# Reading a nanobody interface on ketosteroid isomerase, one substitution at a time

## The two partners and how they meet

The target is a ketosteroid isomerase from Cellvibrionales, and the chain used here may be one domain of it. Enzymes of this name are best known for shifting a double bond within steroid molecules. The binder is a nanobody, a single antibody domain that usually meets its target through three loops, CDR1, CDR2 and CDR3. Everything below, structures and binding effects alike, was computed; no laboratory binding measurement stands behind any of it.

Target sequence: MSISVLENAKPHPARTASMKSIQAVESKDRESWLSMWHPDGIIEDPVGVSPLNPEGDGHQGIEKITAFYDNVIANSNTHFHIRESFACGNECANVGTITGKTEDGSVTRCELVMVYKVDDDGKVLSLRAFWEFDELINDIF

Starting binder sequence: DVQLQASGGGSVQAGGSLRLSCVASQNLTSFLHIGWYRQVPGSQRERVALIYFTYIKYAGSVEGRFTISRDNAKNSIYLQMNNLKPEDSAVYYCRAVRGKSYWGQGTQVTVSS

Predicted starting complex, target first:
Amino acid sequence: MSISVLENAKPHPARTASMKSIQAVESKDRESWLSMWHPDGIIEDPVGVSPLNPEGDGHQGIEKITAFYDNVIANSNTHFHIRESFACGNECANVGTITGKTEDGSVTRCELVMVYKVDDDGKVLSLRAFWEFDELINDIF
Amino acid sequence: DVQLQASGGGSVQAGGSLRLSCVASQNLTSFLHIGWYRQVPGSQRERVALIYFTYIKYAGSVEGRFTISRDNAKNSIYLQMNNLKPEDSAVYYCRAVRGKSYWGQGTQVTVSS
Repeated sequence: MSISVLENAKPHPARTASMKSIQAVESKDRESWLSMWHPDGIIEDPVGVSPLNPEGDGHQGIEKITAFYDNVIANSNTHFHIRESFACGNECANVGTITGKTEDGSVTRCELVMVYKVDDDGKVLSLRAFWEFDELINDIF
Repeated sequence: DVQLQASGGGSVQAGGSLRLSCVASQNLTSFLHIGWYRQVPGSQRERVALIYFTYIKYAGSVEGRFTISRDNAKNSIYLQMNNLKPEDSAVYYCRAVRGKSYWGQGTQVTVSS
């Protein structure tokens, strides 16, 4: 819910896409979130080999991006807290914290950098999220 | 409305084995993570095992002796407990998380020396 850094920053197509993505995730607006993607887009969240992507090649194309929403985003209770935002070229890097809160009062925290890349029409070509899986698991367990 | 039904507890001698089961009323793939916890009267509930996508984590006290698994076709979560010790005696609870936690009712495990 703390995206005022993005709202107050200089307008930029990739920053705008990241802000819309965050809002759609927090509101569980599946249709809006999916509509942002270029059909050949890719999600790397986290970047590299991980339990969320064992091959490390990302979630390529609208079919795999849709599955990522349905398996990860839809099943989470995620909120974003962005501290810094840097837009360059057709990309925007946001630095911040993702929190998850369960109804039993547990709170998890994930420090990360998220980089959005857009095409000339503002469709998302790439999301690369940098966070450490072991830190998340230690906080969940 | 999610319901988790735990079973498979009982009494066993030290060194023995038990297999716990937990049946969910909905597809296991709809949960972000699943696991087993245990509680001894007068103590806080402690973490035993967790499945998060392809990742599995165990408490150090049970690693090498306990195995968590899932069967998505049967909507079931299992805990195979080998080489049981008296200190493993507790009520065991399964947990599934999807926005909030859903807990099984518990099943008693008693290990006698």

Residues are numbered sequentially along each chain, not by an antibody scheme.

In the starting model, CDR2 lay across a largely greasy patch of the target. Binder Y52 rested against target F133, L136, I137 and I140, while Y55 touched P51, F133 and I137. Binder F53 reached target L52 and V72, and L50 and K57 lay near the target's tail at F141. From CDR1, L32 met target S76 and H33 met I140, and the backbone of S30 hydrogen-bonded to N75.

CDR3 faced more polar ground. Binder R95 formed a salt bridge with target D104, K100 formed one with E103, and the backbones of binder G99 and target N75 were hydrogen-bonded. Framework residue R47 held the backbone of target F141.

Each round placed one or two substitutions on the template, meaning the best design so far. The template changed only when a round was predicted to improve on it.

## CDR2 and CDR1 over the greasy patch

Round 1 tested T54D in CDR2. In the template, the T54 side chain hydrogen-bonded to the backbone of target P51 and also rested against that proline. The predicted binding outcome for T54D, with the template as the point of comparison, was a loss. The model could not place D54 with confidence, so there were no new contacts to read. One plausible reason is that a charged side chain was a poor replacement for threonine beside a proline. The starting design remained the template.

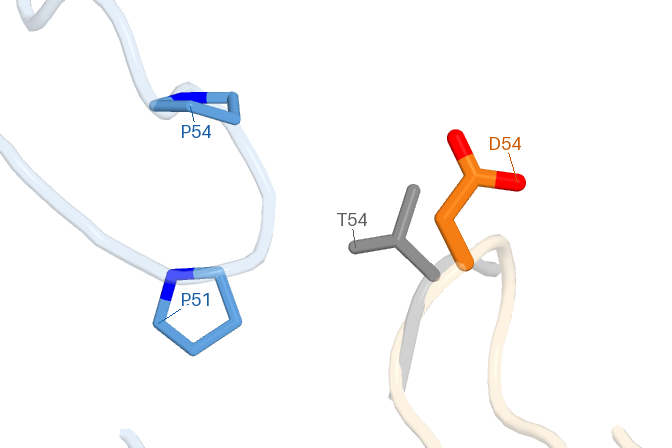
T54D in CDR2 of the binder, near target residues P51 and P54, with the old side chain in gray, the new one in orange and the target in blue. The close-ups each come from a single predicted structure, whose polar contacts are dashed; the description keeps to bonds found in a majority of the models.

Round 2 combined T29D in CDR1 with Y52F in CDR2. T29 had no steady contact with the target, whereas Y52 lay against target F133, L136, I137 and I140. In our computational screen, T29D + Y52F was predicted to strengthen binding. F52 kept all four of those contacts and added target L52, while D29 came only marginally close to N75. Phenylalanine keeps tyrosine's ring but drops its polar hydroxyl, which probably suited such greasy surroundings. The two changes arrived together, so neither can claim the gain. Both were carried forward.

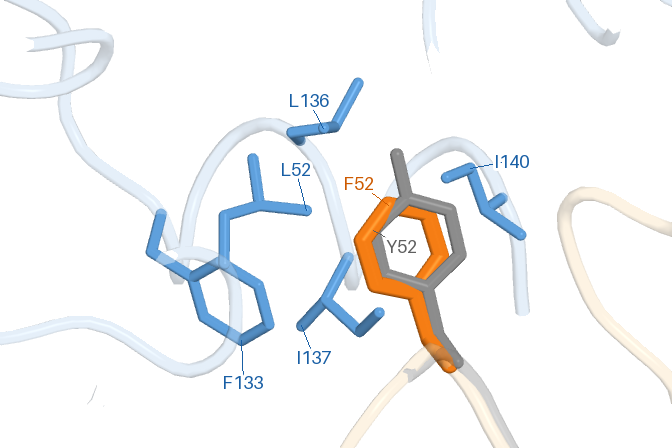
Y52F in CDR2 of the binder, near target residues L52, F133, L136, I137 and I140.

Round 3 tested L32Q in CDR1 together with F53E in CDR2. In the new template, L32 touched target N75 and S76, and F53 touched L52 and V72. With L32Q + F53E under evaluation, the resulting binder was predicted to be looser than the template. Q32 hydrogen-bonded to the backbone of target N75, but E53 kept only L52 and lost V72. Putting a negative charge where a greasy ring had met leucine and valine may have cost more than the new hydrogen bond returned. The pair was dropped.

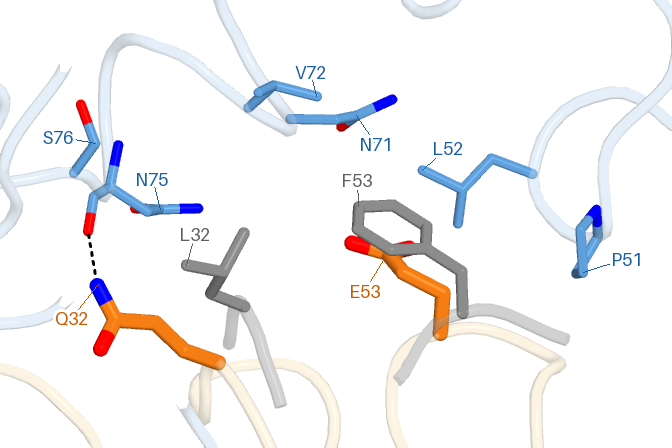
L32Q and F53E of the binder, near target residues P51, L52, N71, V72, N75 and S76.

## The edge of CDR2 and the tip of CDR3

Round 4 joined A59W, at the far end of CDR2, with R98N in CDR3. A59 only grazed target F141, and R98 lay against target N75. The predicted effect of A59W + R98N on binding was favorable. W59 made light contact with target I137 and I140, and N98 made light contact with A74, N75 and S76. Framework residues shifted as well: Y37 now touched F141 and hydrogen-bonded to its backbone, while R47 moved its hydrogen bond from the backbone of F141 to that of N138. The S30 bond to N75 and the L50 contact with F141 disappeared. With so much moving at once, the contacts do not show which substitution helped. Both joined the template.

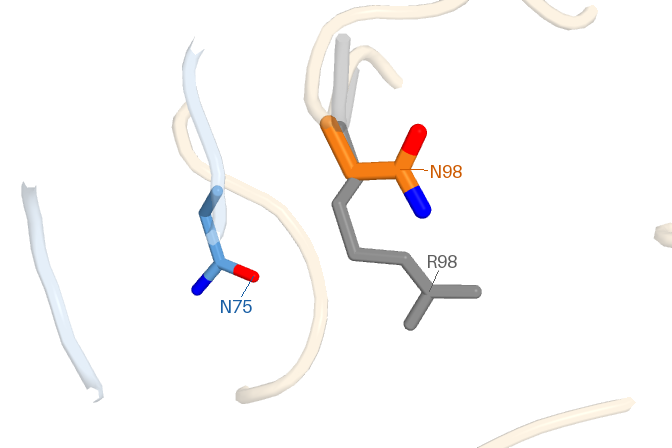
R98N in CDR3 of the binder, near target residue N75.

Round 5 returned to positions 32 and 53 with L32I + F53N. L32 now touched target V72, N75 and S76, and F53 touched L52, N71 and V72. Relative to the template, L32I + F53N was predicted to make the interaction with the target much weaker. Neither new side chain could be placed confidently. Asparagine is smaller and more polar than phenylalanine, so it probably filled the space beside L52 and V72 poorly, though the isoleucine may have contributed too. The template was unchanged.

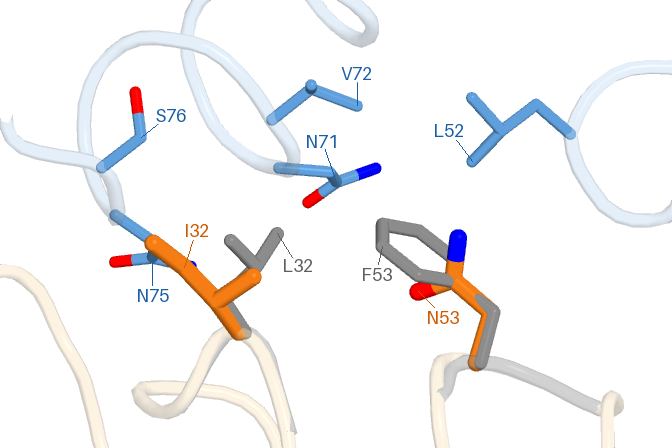
L32I and F53N of the binder, laid onto the earlier design's pose, near target residues L52, N71, V72, N75 and S76.

Round 6 paired H33Y in CDR1 with W59A in CDR2, the latter restoring the starting residue. H33 rested against target I140, and W59 lightly touched I137 and I140. When it came to H33Y + W59A, predicted binding stayed about where it was. Y33 still lay against I140, and A59 went back to grazing F141. R47 returned to the backbone of F141, L50 and K57 regained contact with that residue, and Y37 let go of it. One set of contacts seems to have been exchanged for another of similar worth, although opposing effects from the two substitutions could also have cancelled. The template stayed as it was.

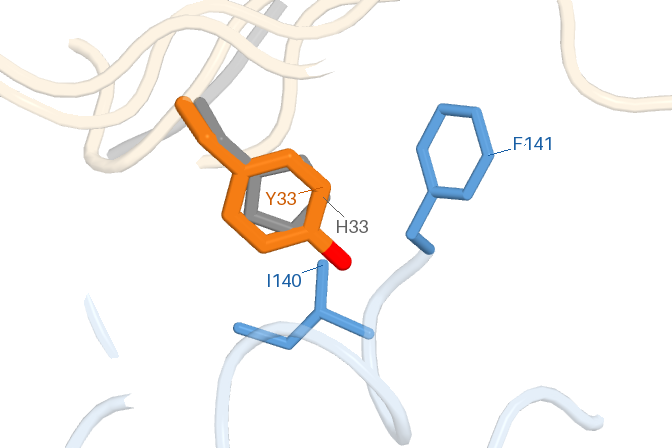
H33Y in CDR1 of the binder, near target residues I140 and F141.

## The P51 and N75 contacts revisited

Round 7 tested T54D again, this time on a template that already carried T29D, Y52F, A59W and R98N. Here T54 made only slight contact with target P51, without the hydrogen bond seen at the start. The predicted outcome for T54D, again judged against the template, was a gain. D54 had no steady contact with the target. L50 picked up I137, while F53 lost V72 and K57 lost I137. Threonine had less to lose here than in round 1, but the contacts do not explain why aspartate came out ahead. T54D was carried forward.

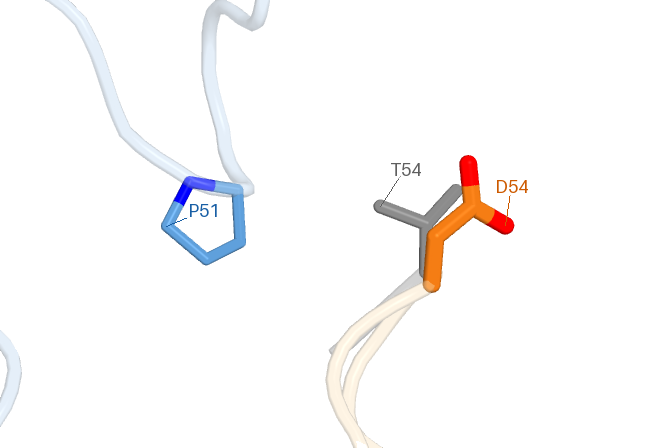
T54D in CDR2 of the binder, near target residue P51.

Round 8 tested N98L alone, in CDR3. N98 lay against target N75. In our computational screen, N98L was predicted to weaken binding severely. The model gave no trustworthy position for L98. Leucine is close to asparagine in size but has no polar group, so the likely problem was a greasy side chain set beside a polar one. N98 stayed.

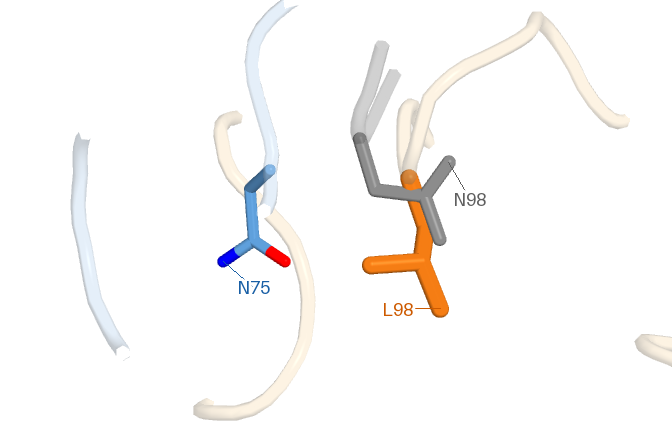
N98L in CDR3 of the binder, near target residue N75.

Round 9 combined F53Y in CDR2 with N98E in CDR3. F53 touched target L52 and N71, and N98 again touched N75. With F53Y + N98E being evaluated, the resulting binder was predicted to be far looser than the template. Neither replacement settled into a reliable position. Y53 brought a hydroxyl to a partly greasy site and E98 brought extra length and a negative charge; either could have done the harm, and this round cannot separate them. Neither was kept.

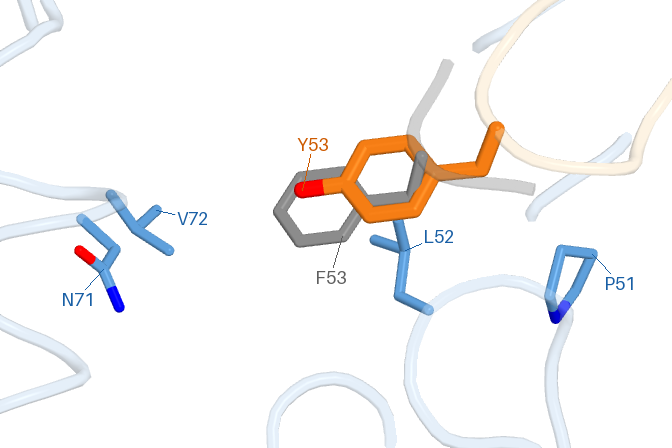
F53Y in CDR2 of the binder, near target residues P51, L52, N71 and V72.

## The buried ring and the CDR3 backbone

Round 10 placed F52V in CDR2 alongside S101N in CDR3. F52 touched target L52, F133, I137 and I140. S101 lay against T102, hydrogen-bonded to D104, and used its backbone to hydrogen-bond to E103. The predicted effect of F52V + S101N on binding was strongly detrimental. V52 kept only I137, and N101 kept T102 and D104 but lost the E103 bond. Elsewhere, R95 lost S106 and W103 lost D104, while L32 and K57 gained some contacts. Valine is much smaller than phenylalanine and has no ring, which fits the lost contacts around position 52, but S101N may share the blame. The template held.

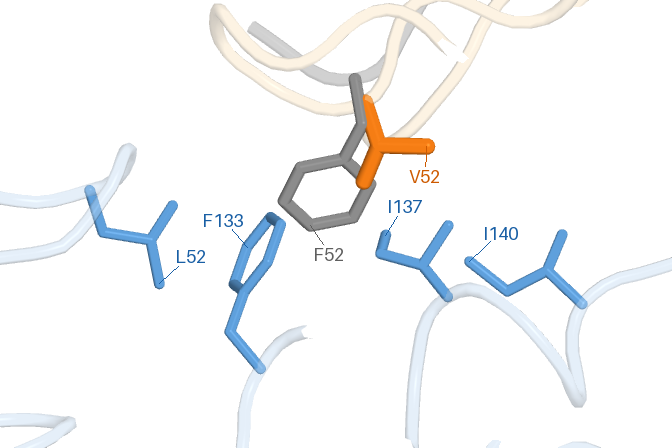
F52V in CDR2 of the binder, near target residues L52, F133, I137 and I140.

Round 11 tested V97F + G99K, both in CDR3. V97 lightly touched target N75 and T102, and G99 shared its backbone hydrogen bond with N75. Relative to the template, V97F + G99K was predicted to make the interaction much weaker. Neither new side chain had a dependable position. Both are far bulkier than the residues they replaced, so crowding is a reasonable suspicion. The pair was discarded.

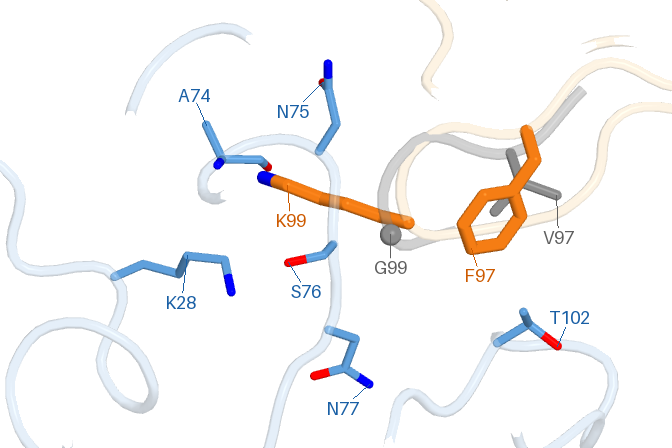
V97F and G99K in CDR3 of the binder, near target residues K28, A74, N75, S76, N77 and T102.

Round 12 combined D29S in CDR1 with K100R in CDR3. D29 only brushed target N75, and K100, which had begun with a salt bridge to E103, now made just light contact with T102 and E103. When it came to D29S + K100R, predicted binding again stayed about where it was. S29 still brushed N75, R100 formed a salt bridge with E103, and F53 regained V72. Arginine keeps lysine's positive charge, which suits the acidic E103, yet the extra contacts brought no clear predicted benefit. The template was left alone.

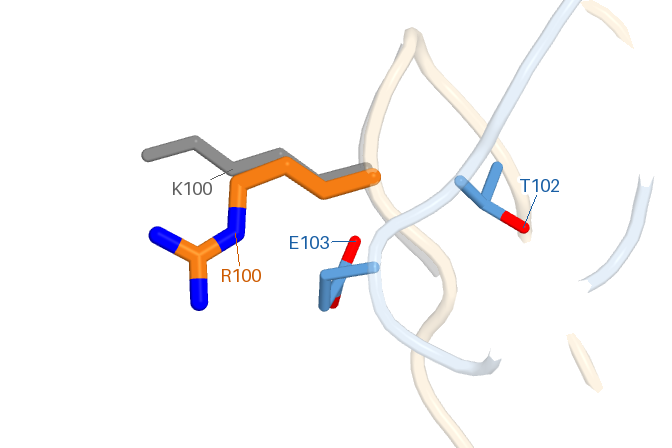
K100R in CDR3 of the binder, near target residues T102 and E103.

## The CDR1 ring, its neighbors and the D104 salt bridge

Round 13 tested F31V alone, in CDR1. F31 made only light contact with target N75. The predicted binding outcome for F31V, measured against the template, was a loss. V31 still touched N75 lightly, S30 recovered its backbone hydrogen bond to N75, and L32 and K57 gained contacts, while L50 lost I137. These contacts do not account for the loss. The plain chemical difference is that valine is smaller and has no aromatic ring. F31 stayed.

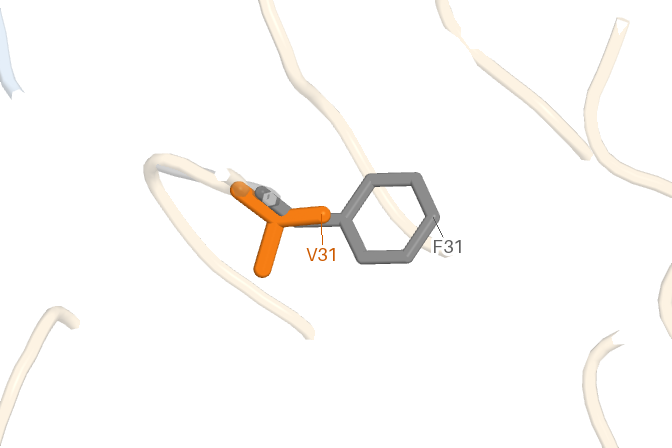
F31V in CDR1 of the binder, with no target residue close enough to be drawn.

Round 14 put F52I together with W59A, both in CDR2. F52 touched target L52, F133, I137 and I140, and W59 lightly touched I137 and I140. In our computational screen, F52I + W59A was predicted to weaken binding severely. I52 kept I137 and I140 but lost L52 and F133. A59 lay against F141, Y37 released that residue, and R47 returned to its backbone. W59A had also been part of the roughly neutral pair in round 6, so the loss of the ring at position 52 is the likelier cause, though not a proven one. Neither was kept.

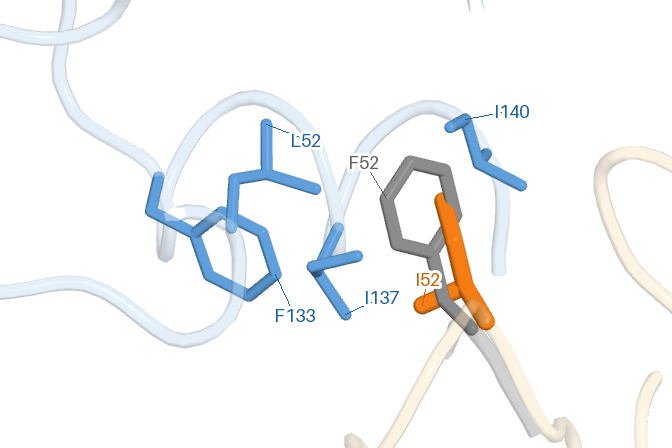
F52I in CDR2 of the binder, near target residues L52, F133, I137 and I140.

Round 15 tested F31I alone. As before, F31 had only a light contact with target N75. With F31I being evaluated, the resulting binder was predicted to be far looser than the template. I31 had no steady contact, even though S30 regained its bond to N75 and K57 regained I137. Again the contacts explain little, but isoleucine shares with valine the lack of an aromatic ring. The template did not change.

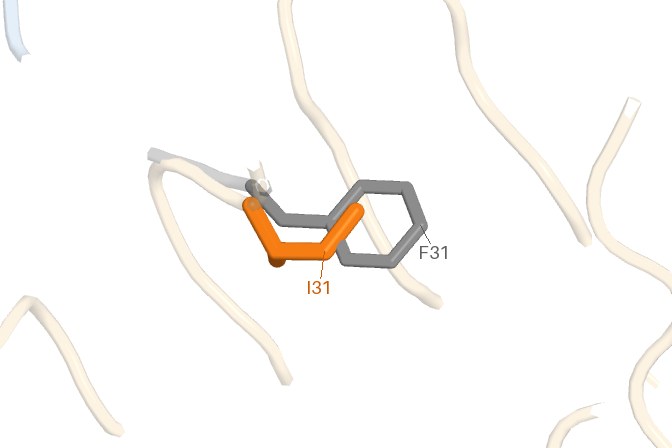
F31I in CDR1 of the binder, with no target residue close enough to be drawn.

Round 16 combined L32W in CDR1 with G99T in CDR3. L32 lightly touched target N71, V72, N75 and S76, and G99 kept its backbone hydrogen bond with N75. The predicted effect of L32W + G99T on binding was strongly detrimental. Neither residue could be placed with confidence. Both substitutions added bulk near N75, which may have been more than the site could hold. They were set aside.

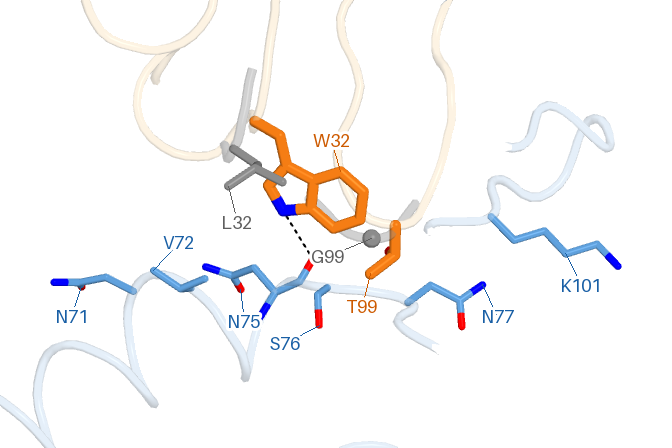
L32W and G99T of the binder, near target residues N71, V72, N75, S76, N77 and K101.

Round 17 tested R95L alone, in CDR3. R95 formed a salt bridge with target D104, hydrogen-bonded to S106 and to the backbone of F141, and lay against F141. Relative to the template, R95L was predicted to make the interaction much weaker. L95 had no reliable position. Leucine carries no charge, so it could not replace the salt bridge to D104, which is probably a large part of the loss. R95 was retained.

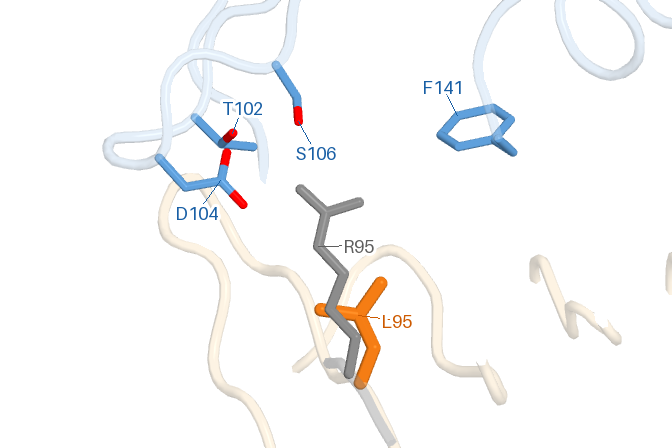
R95L in CDR3 of the binder, near target residues T102, D104, S106 and F141.

## The design that came through

The best design was the template reached in round 7. It carried T29D, Y52F, T54D, A59W and R98N, and was predicted to bind far better than the starting design. Its modelled interface earned only moderate confidence.

Final binder sequence: DVQLQASGGGSVQAGGSLRLSCVASQNLDSFLHIGWYRQVPGSQRERVALIFFDYIKYWGSVEGRFTISRDNAKNSIYLQMNNLKPEDSAVYYCRAVNGKSYWGQGTQVTVSS

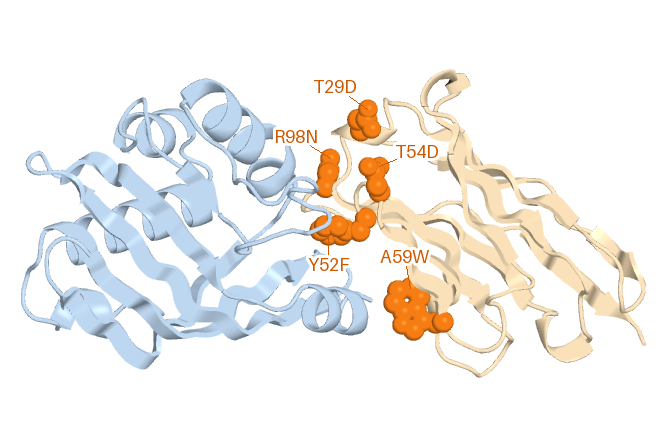
The whole final complex, with the target in pale blue, the binder in pale orange and the side chains that differ from the start shown as orange spheres.

## What this target wants from a binder

The predictions favor a greasy aromatic core in CDR2. At position 52, phenylalanine suits the pocket formed by target L52, F133, I137 and I140; valine and isoleucine both appeared in much weaker designs, though never alone. At position 53, phenylalanine beside L52, N71 and V72 also looks worth keeping, since glutamate, asparagine and tyrosine all came with losses, each time in company. The same caution applies to L32, where glutamine, isoleucine and tryptophan all featured in losing pairs.

The clearest single-substitution evidence concerns three positions. The predictions favor a positively charged arginine at 95, facing target D104; a polar asparagine rather than a greasy leucine at 98, beside N75; and an aromatic ring at 31, even though its visible contacts are slight.

Glycine at 99 is best left in place: lysine and threonine both accompanied large predicted losses, and its backbone bond to N75 may leave little room for a side chain. V97 and S101 were each changed only once, alongside another substitution, so their own importance remains open.

Other positions look more forgiving. Swaps at 29, 33, 59 and 100 appeared in pairs with little predicted effect, although paired effects can hide one another. Position 54 adds a last lesson: aspartate was predicted to hurt in the starting design and to help in a later one. A substitution's value depends on the template around it, so a rejected one may deserve another look once its neighbors have changed.